# Recognition of a TPR-Region Surface by a Helical Minibinder

The target is the MalT-like TPR region domain-containing protein from *Hungatella hathewayi*.

Target sequence: MSLSNRLIQQYQNSMTTNHSVFREVLKMTEECLTLAEHEFEKKGAVYMSLGNLYVTVEDWKKALEYFKLAKKQFTISNSRYLESAEMAIGIYENY

Starting minibinder, 82 residues: MEKLSLESIKKIIKRILKASGKEHLLDKIVKVIKKYLKNDDVDYKEIQEDISEILKDKLSDKAKRMIVGFVYLFLQLKKIFS

The two are predicted to dock like this:
Amino acid sequence: MSLSNRLIQQYQNSMTTNHSVFREVLKMTEECLTLAEHEFEKKGAVYMSLGNLYVTVEDWKKALEYFKLAKKQFTISNSRYLESAEMAIGIYENY
Amino acid sequence: MEKLSLESIKKIIKRILKASGKEHLLDKIVKVIKKYLKNDDVDYKEIQEDISEILKDKLSDKAKRMIVGFVYLFLQLKKIFS
């Protein structure tokens, strides 16, 4: 295999690995959401984590949706973390 | 909660490093994770700086961002359920 072909193959393998790893991390995080389903503040915190996960992969629309869900949970729970959700929304709302 | 373990994040980071031929950096990344597991707060900027010092220009910007993001996520989740 030529050097050029090795570089192309390495790039394709990295792209496949990144997508596969993201799906595993997403599944792990969604399982945490199930565990937190009945605790508003924890549920909000897991939604913040999901937002940050989608920021990592530059899915700004999904990230914003999760930060808004976090804000809703923190509002219901009167959480000290409400400002964090509001800040994240402010950062990503125009992306 | 067995999926939210140091071994789980270690396996995830190992796969990203292996895809870039940099698996030998895994132990250094794990040391950073262990350092921040002791902290009360999880600070994205501090984690980013420590991991970036290890990874430097050895990985693509996208791979570095994924490692930083996944380590940060793991630490956040550990705090939520600790």
């Amino acid at each position: 295999m030529s050097l050029s072909n090795r570089l192309i193959q390495q790039y394709q393998n990295s792209m496949t690995t990144n997508h596969s790893v993201f799906r595993e991390v997403l599944k792990m995080t969604e399982e945490c959401l199930t565990l937190a389903e009945h605790e508003f503040e924890k549920k909000g915190a897991v939604y913040m984590s999901l937002g940050n996960l989608y920021v990592t992969v530059e899915d700004w629309k999904k990230a914003l949706e999760y930060f808004k869900l976090a804000k809703k949970q923190f509002t219901i729970s009167n959480s000290r973390y409400l400002e964090s959700a509001e800040m994240a929304i402010g950062i990503y709302e125009n992306y | 909660m067995e999926k939210l373990s140091l071994e789980s994040i270690k396996k995830i980071i190992k796969r990203i490093l292996k895809a870039s031929g940099k698996e030998h950096l895994l132990d250094k990344i794990v040391k950073v994770i262990k350092k921040y597991l002791k902290n009360d707060d999880v600070d994205y900027k501090e984690i980013q700086e420590d991991i970036s010092e290890i990874l430097k220009d050895k990985l693509s910007d996208k791979a570095k961002r994924m490692i930083v993001g996944f380590v940060y996520l793991f630490l956040q989740l550990k705090k939520i359920f600790s």

No measured affinities support the outcomes given here; like the structures, they are computed predictions.

## Helix 1 and the two ends of helix 4

The first design combines I16V, in binder helix 1, with F81L, near the C-terminal end of helix 4. In the starting design, which is the first incumbent, I16 packs on target V21, while F81 lies against target C32, L35, A36 and V46. By the score, the new design is far inferior, and the starting design remains the incumbent. V16 keeps V21, but L81 retains only C32 and L35. Binder R65 also loses its hydrogen bond to the T56 backbone, and Q76 its bond to N52. These polar losses may contribute, but neither change can be blamed alone.

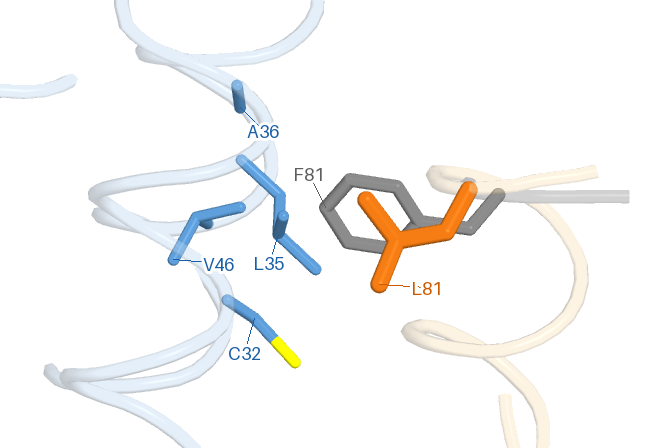
Close-up of F81L, with the old side chain in gray, the new one in orange and target residues C32, L35, A36 and V46 in blue. Dashes in these pictures mark polar contacts in a single prediction; the text goes by what most predictions agree on, which may be fewer bonds.

The next design pairs R65L with F81I, both in helix 4. R65 forms a salt bridge with target E58 and a hydrogen bond to the backbone of T56; F81 fills the same hydrophobic site as before. Together the changes are predicted to be very harmful, so the incumbent stands. The model places neither new side chain reliably. Leucine has no charge to pair with E58, which is a likely part of the cost, though the share due to I81 is unknown.

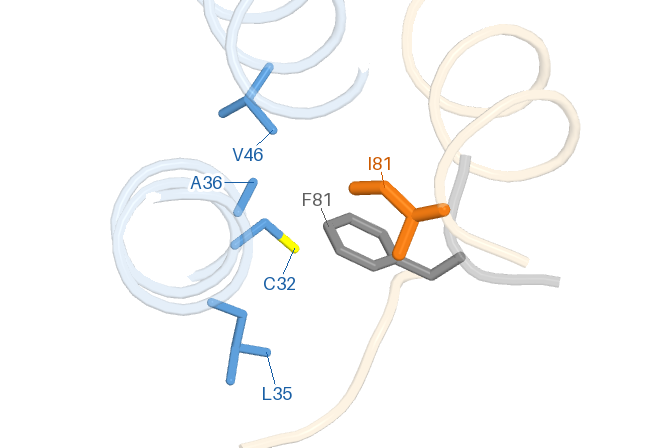
Close-up of F81I with target residues C32, L35, A36 and V46.

M1V, in the N-terminal loop, is now joined by R15N in helix 1. M1 packs on target L35. R15 packs on V21, hydrogen-bonds to S20 and forms a salt bridge with E24. The modelled interface deteriorates greatly, and the incumbent is kept. V1 still reaches L35, but N15 only grazes target T17 and V21. Asparagine is shorter and uncharged, so the lost attraction to E24 probably matters.

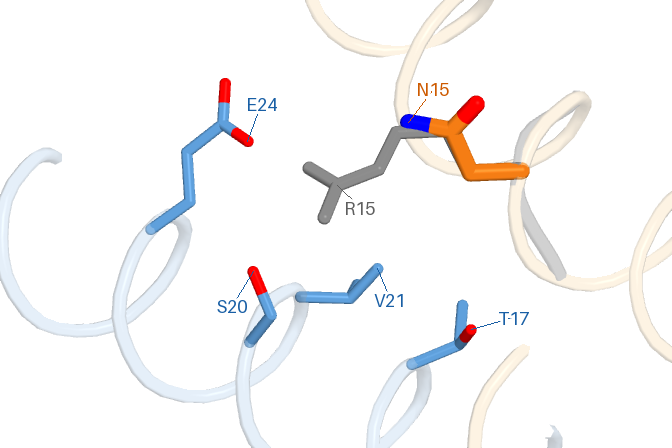
Close-up of R15N with target residues T17, S20, V21 and E24.

## The N-terminal loop and the middle of helix 4

One design carries L4E in the loop and I12L in helix 1. L4 makes only marginal contact with target M28 and C32, while I12 packs on V21 and V25. The design is inferior by the score and is set aside. E4 has no lasting contact with the target, and L12 packs on V21 and E24 instead of V21 and V25. M1 also loses L35, K3 its salt bridge with E31, and R65 its bond to the T56 backbone. A charged glutamate probably suits the surroundings of M28 and C32 poorly, but the pair does not isolate its effect.

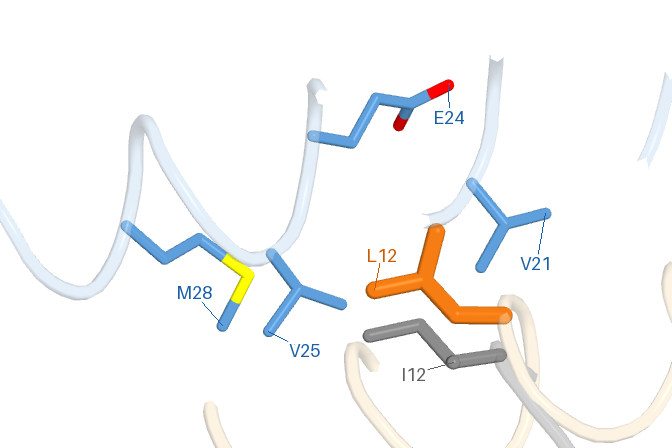
Close-up of I12L with target residues V21, E24, V25 and M28.

K62G and L73Y both alter helix 4. K62 lightly touches target M15, and L73 packs on S49. The pair is predicted to be strongly harmful, leaving the incumbent in place. G62 loses touch with the target, whereas Y73 packs on V25, T29 and S49 and hydrogen-bonds to T29. Those local gains come with losses nearby: F70 leaves F22, and L77 leaves T29 and C32. The bulk of tyrosine may disturb these neighbors.

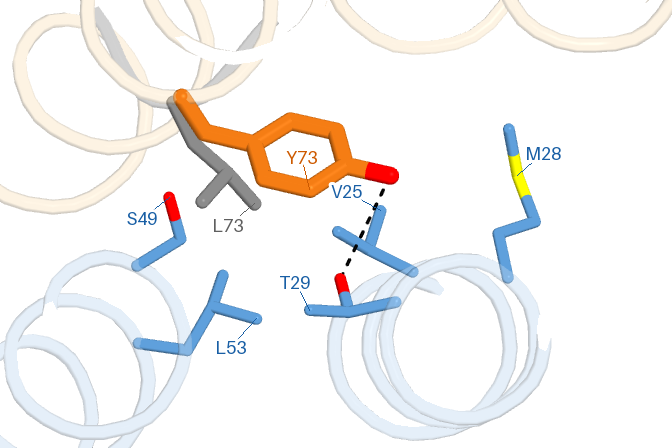
Close-up of L73Y with target residues V25, M28, T29, S49 and L53.

Next come R65Q and L73Q. R65 holds target E58 by charge and the T56 backbone by a hydrogen bond; L73 packs on S49. By the score this design is far inferior, and it is not carried forward. Q65 makes only slight contact with V55 and T56. Q73 gains a hydrogen bond to T29, while L77 loses T29 and C32, and I80 loses V46. Neutral glutamine cannot replace the salt bridge with E58, a plausible reason for some of the drop.

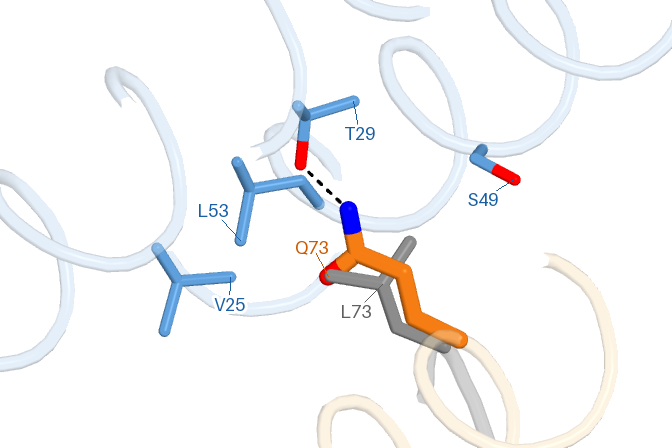
Close-up of L73Q with target residues V25, T29, S49 and L53.

R15K in helix 1 and F70M in helix 4 are tried together. R15 contacts target S20, V21 and E24, as described above; F70 packs on V21, F22, V25 and L53. The modelled interface deteriorates, and the incumbent holds. K15 preserves the packing on V21 and the salt bridge with E24, though not the bond to S20. M70 keeps V21, V25 and L53 but gives up F22. Losing the aromatic ring at position 70 may be costly, although the two changes are not separated.

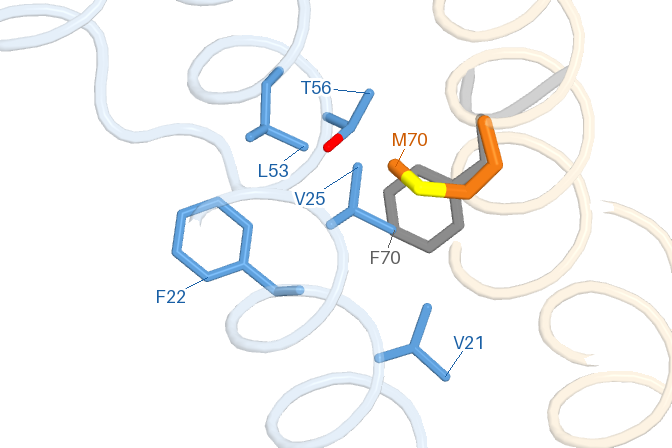
Close-up of F70M with target residues V21, F22, V25, L53 and T56.

The following design has L4E again, this time with L73V. L4 is at the margin of target M28 and C32, and L73 packs on S49. The result is inferior by the score, so neither change is kept. V73 packs on both S49 and L53, but E4 finds no stable partner on the target. As in the earlier L4E design, M1 loses L35 and K3 loses its salt bridge with E31. Glutamate's charge again looks ill suited to the loop's contact with M28 and C32.

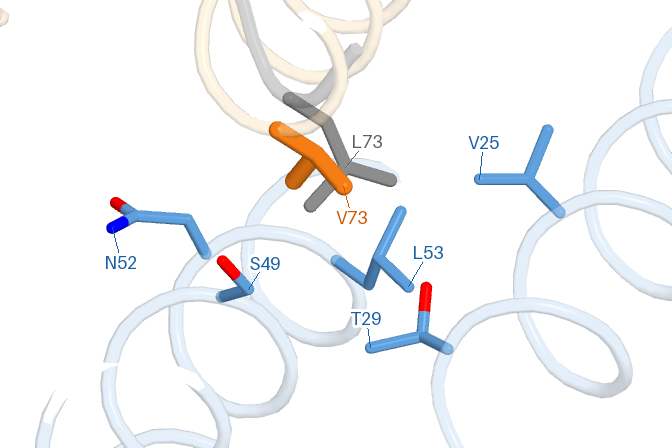
Close-up of L73V with target residues V25, T29, S49, N52 and L53.

M1W and F70I exchange one hydrophobic residue for another at each site. M1 packs on target L35, and F70 spans V21, F22, V25 and L53. The combination is predicted to be highly harmful, and the incumbent survives. W1 adds C32 to L35, but I70 keeps only V25. Binder M66 picks up V21 and F22, while R15 loses V21. Isoleucine is smaller than phenylalanine and lacks its ring, so it probably covers too little of this hydrophobic patch.

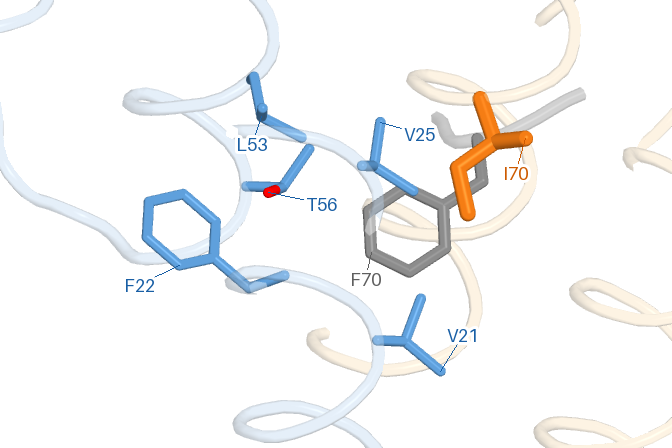
Close-up of F70I with target residues V21, F22, V25, L53 and T56.

## Helix 1 against helix 4

I12A shortens a helix 1 side chain, and L73V trims one in helix 4. I12 packs on target V21 and V25, and L73 on S49. By the score, this design is superior, and it becomes the new incumbent. A12 now scarcely meets V21 and V25, while V73 packs on S49 and L53. The loop rearranges: M1 moves from L35 to K27, S8 packs on M28, and I9 packs on V25, though K3 loses its salt bridge with E31. The new hydrophobic contacts may compensate for the smaller residue at 12, but the contacts do not settle which change helps.

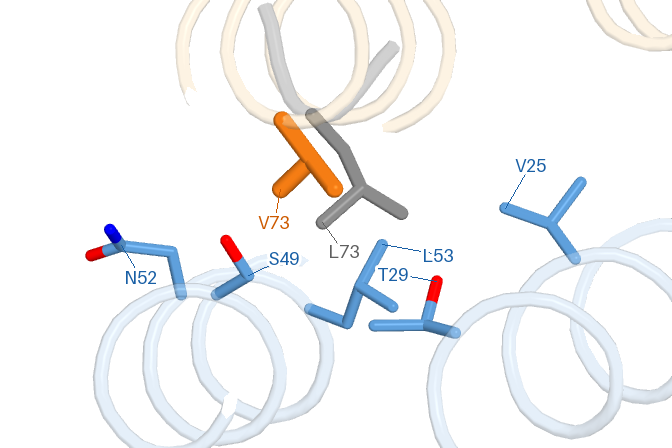
Close-up of L73V with target residues V25, T29, S49, N52 and L53.

Applied to that incumbent, I16V and L77F change one residue in each helix. I16 packs on target N18 and V21, and L77 on V46 and S49. The combined effect is predicted to be essentially neutral, and the incumbent is retained. V16 keeps both its contacts, and F77 moves to C32. Binder D41 gains a salt bridge with target R80 and a hydrogen bond to Y81, while L4 loses C32. Both replacements remain hydrophobic, which may be why the pair is tolerated.

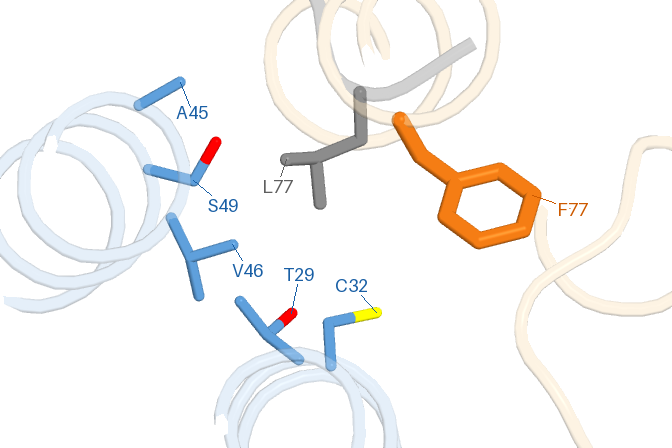
Close-up of L77F with target residues T29, C32, A45, V46 and S49.

K3V, in the loop, accompanies L77H in helix 4. K3 barely reaches target M28; L77 packs on V46 and S49. The modelled interface deteriorates, and the incumbent is unchanged. V3 now packs on M28 and E31, but H77 has only faint contact with C32. M1 also loses K27, and I9 loses V25. Histidine is more polar than leucine, so it probably fits less well near C32 and V46.

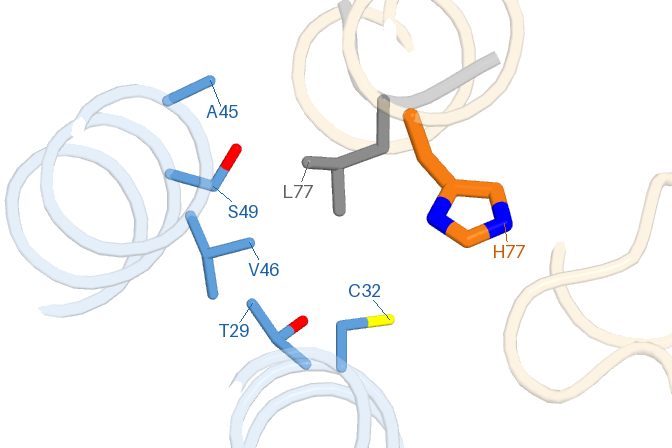
Close-up of L77H with target residues T29, C32, A45, V46 and S49.

A19Q alters helix 1, and F81L returns at the end of helix 4. A19 packs on target S14 and T17; F81 reaches C32, L35, A36, K42 and V46. The score hardly moves, so the incumbent stays. Q19 keeps T17, and L81 keeps C32 and K42. Why the loss of L35, A36 and V46 costs so little here is not evident from the contacts.

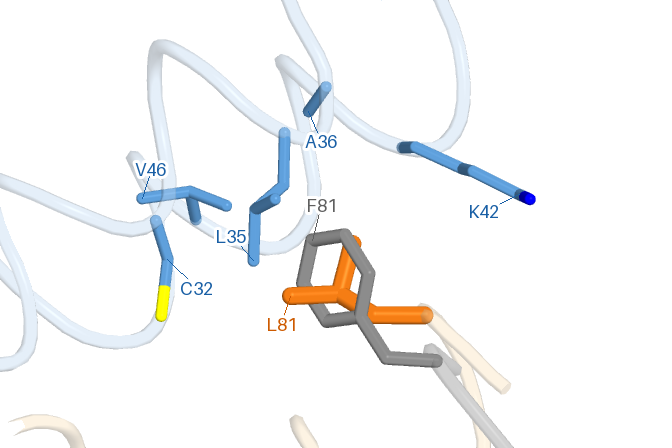
Close-up of F81L with target residues C32, L35, A36, K42 and V46.

## Around N18, V21 and E24

R15K reappears, now beside M66H in helix 4. R15 packs on target V21 and forms a salt bridge with E24, while M66 packs on N18 and F22. The pair is predicted to be helpful, and the design becomes the new incumbent. K15 retains both V21 and E24, as expected from its positive charge. H66 packs on T56; nearby, F70 gains T56 and V57, and V73 gains N52. M1, S8 and I9 lose their contacts with K27, M28 and V25. The contacts do not show which change brings the gain.

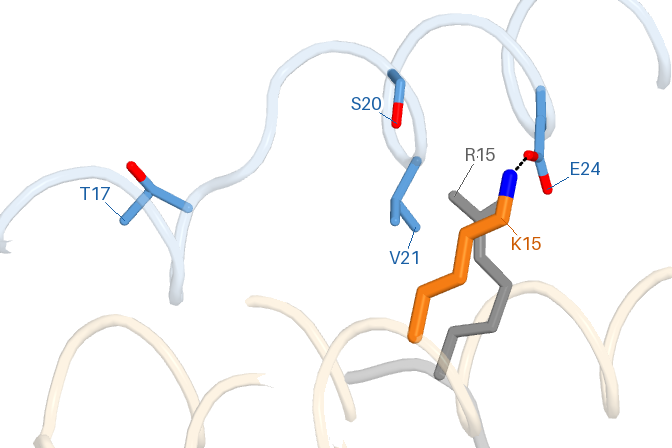
Close-up of R15K with target residues T17, S20, V21 and E24.

With K15 and H66 in place, A12L and A63T are introduced. A12 scarcely touches target V21 and E24, and A63 has no stable target contact. The modelled interface improves, and this design takes over as incumbent. L12 packs on V21 and E24, and T63 hydrogen-bonds to N18. K62 also packs on M15, V73 on V25 and L77 on M28, although K15 loses its salt bridge with E24. Larger, hydrophobic leucine and hydroxyl-bearing threonine each offer something alanine lacks, but their contributions are not separated.

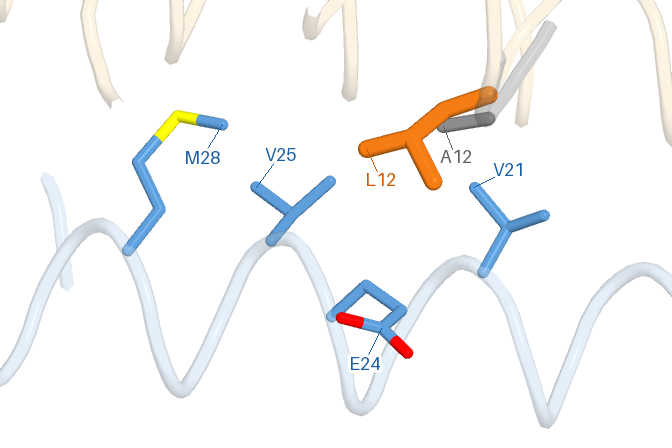
Close-up of A12L with target residues V21, E24, V25 and M28.

I16W and G69T both add bulk. I16 packs on target N18 and V21, and G69 lies at the edge of T56. By the score, the new design is far inferior, and the incumbent remains. W16 packs on T17, N18 and V21 and hydrogen-bonds to N18; T69 packs on N52 and T56. Yet H66 loses its hydrogen bond to N18, F70 loses T56, and Y72 loses N52. The added size may displace these neighbors, outweighing the local gains.

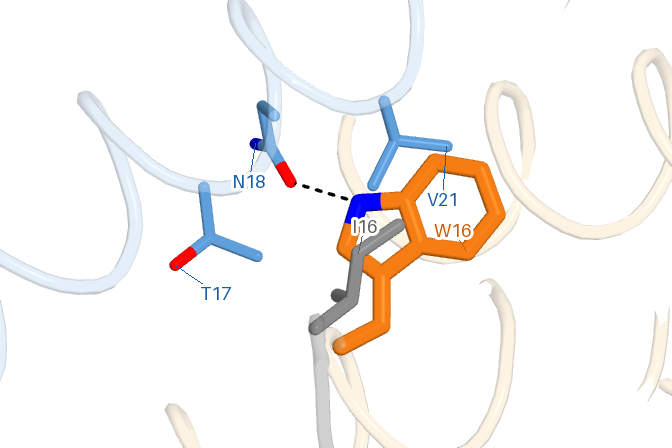
Close-up of I16W with target residues T17, N18 and V21.

## The C-terminal half of helix 4 and its partners

A19E places an acid in helix 1, and I80L reshapes a hydrophobic side chain in helix 4. A19 packs on target T17, and I80 on K42, A45 and V46. The pair is predicted to be harmless but brings no clear gain, so the incumbent is kept. E19 packs on N13, S14 and T17. L80 keeps A45, and its backbone hydrogen-bonds to K42. Leucine and isoleucine are similar in size and polarity, which may explain the tolerance at 80.

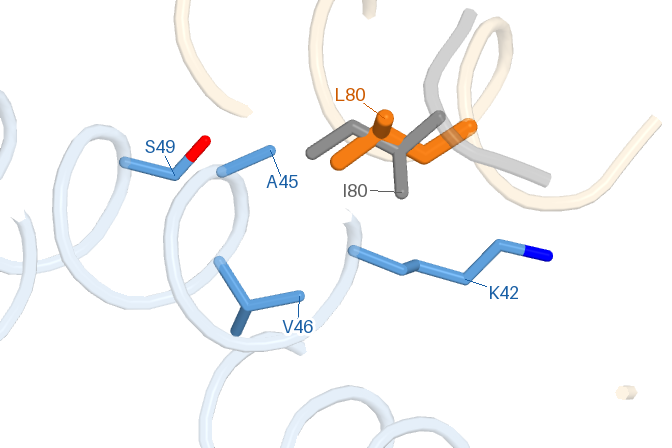
Close-up of I80L with target residues K42, A45, V46 and S49.

I16M and L77R are the next changes. I16 packs on target N18 and V21; L77 packs on M28, T29 and C32. Together they are predicted to be severely harmful, and the incumbent is untouched. M16 keeps V21 but not N18. The R77 side chain hydrogen-bonds to the backbone of M28 and packs on C32, losing T29. Arginine's charge is probably a poor match for a site that leucine fills through hydrophobic contact.

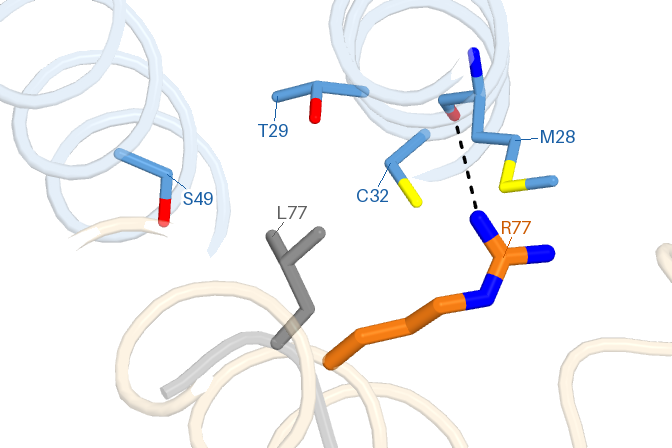
Close-up of L77R with target residues M28, T29, C32 and S49.

L12N, in helix 1, is combined with F81L. L12 packs on target V21 and E24, and F81 on C32, L35, A36 and V46. The modelled interface deteriorates sharply, and the incumbent stands. N12 retains only V21, and L81 only C32 and L35. H66 exchanges its bond to N18 for one to the T56 backbone, and F70 loses T56. Polar asparagine is probably a weaker partner for V21 than leucine, but the paired F81L prevents a firm assignment.

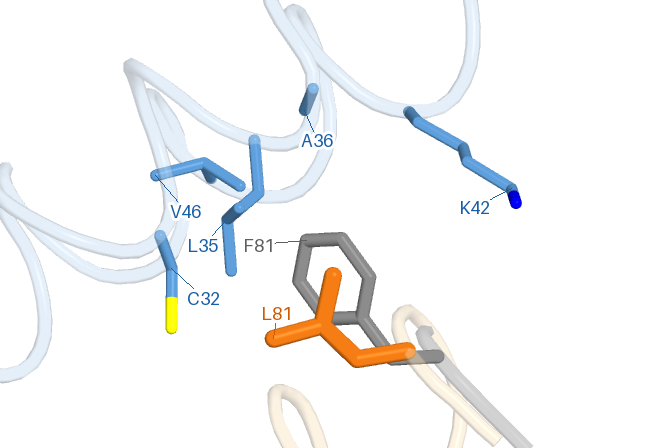
Close-up of F81L with target residues C32, L35, A36, K42 and V46.

The overall best is therefore the design that introduced A12L and A63T. Relative to the start, it carries I12L, R15K, A63T, M66H and L73V, and it is far superior by the score.

Final design: MEKLSLESIKKLIKKILKASGKEHLLDKIVKVIKKYLKNDDVDYKEIQEDISEILKDKLSDKTKRHIVGFVYVFLQLKKIFS

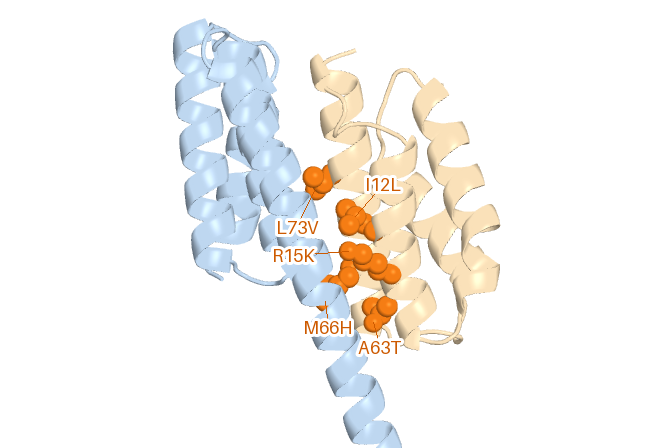
The whole final complex, with the target in pale blue, the binder in pale orange and the side chains that differ from the start as orange spheres.

## What this target wants from a binder

The predictions favor a hydrophobic core along binder helix 4, flanked by selected polar contacts. F70 is central, covering target V21, F22, V25, L53 and T56; both smaller, non-aromatic replacements appear in inferior designs. Position 77 favors a hydrophobic side chain near M28, T29 and C32: phenylalanine is tolerated in its pair, while histidine and arginine accompany losses. At 73, valine appears in the best design, whereas tyrosine and glutamine accompany large drops. Position 80 accepts isoleucine or leucine against A45.

F81 suits the site formed by C32, L35, A36 and V46, but the evidence is mixed: leucine is neutral in one pair and part of large losses in two others.

On helix 1, leucine at 12 and isoleucine at 16 suit V21. Valine at 16 is tolerated in one pair but not another, while tryptophan and methionine accompany large losses. Position 15 favors a positive charge near E24, although the final model shows K15 packing on V21 without a salt bridge. Position 19 tolerates varied side chains.

For the polar edge, the predictions favor R65 facing E58, with T63 and H66 hydrogen-bonding to N18. They advise against neutral replacements at 65, an acid at loop position 4, and polar or charged groups at 77. Because every design changes two residues, these remain leanings, not isolated effects.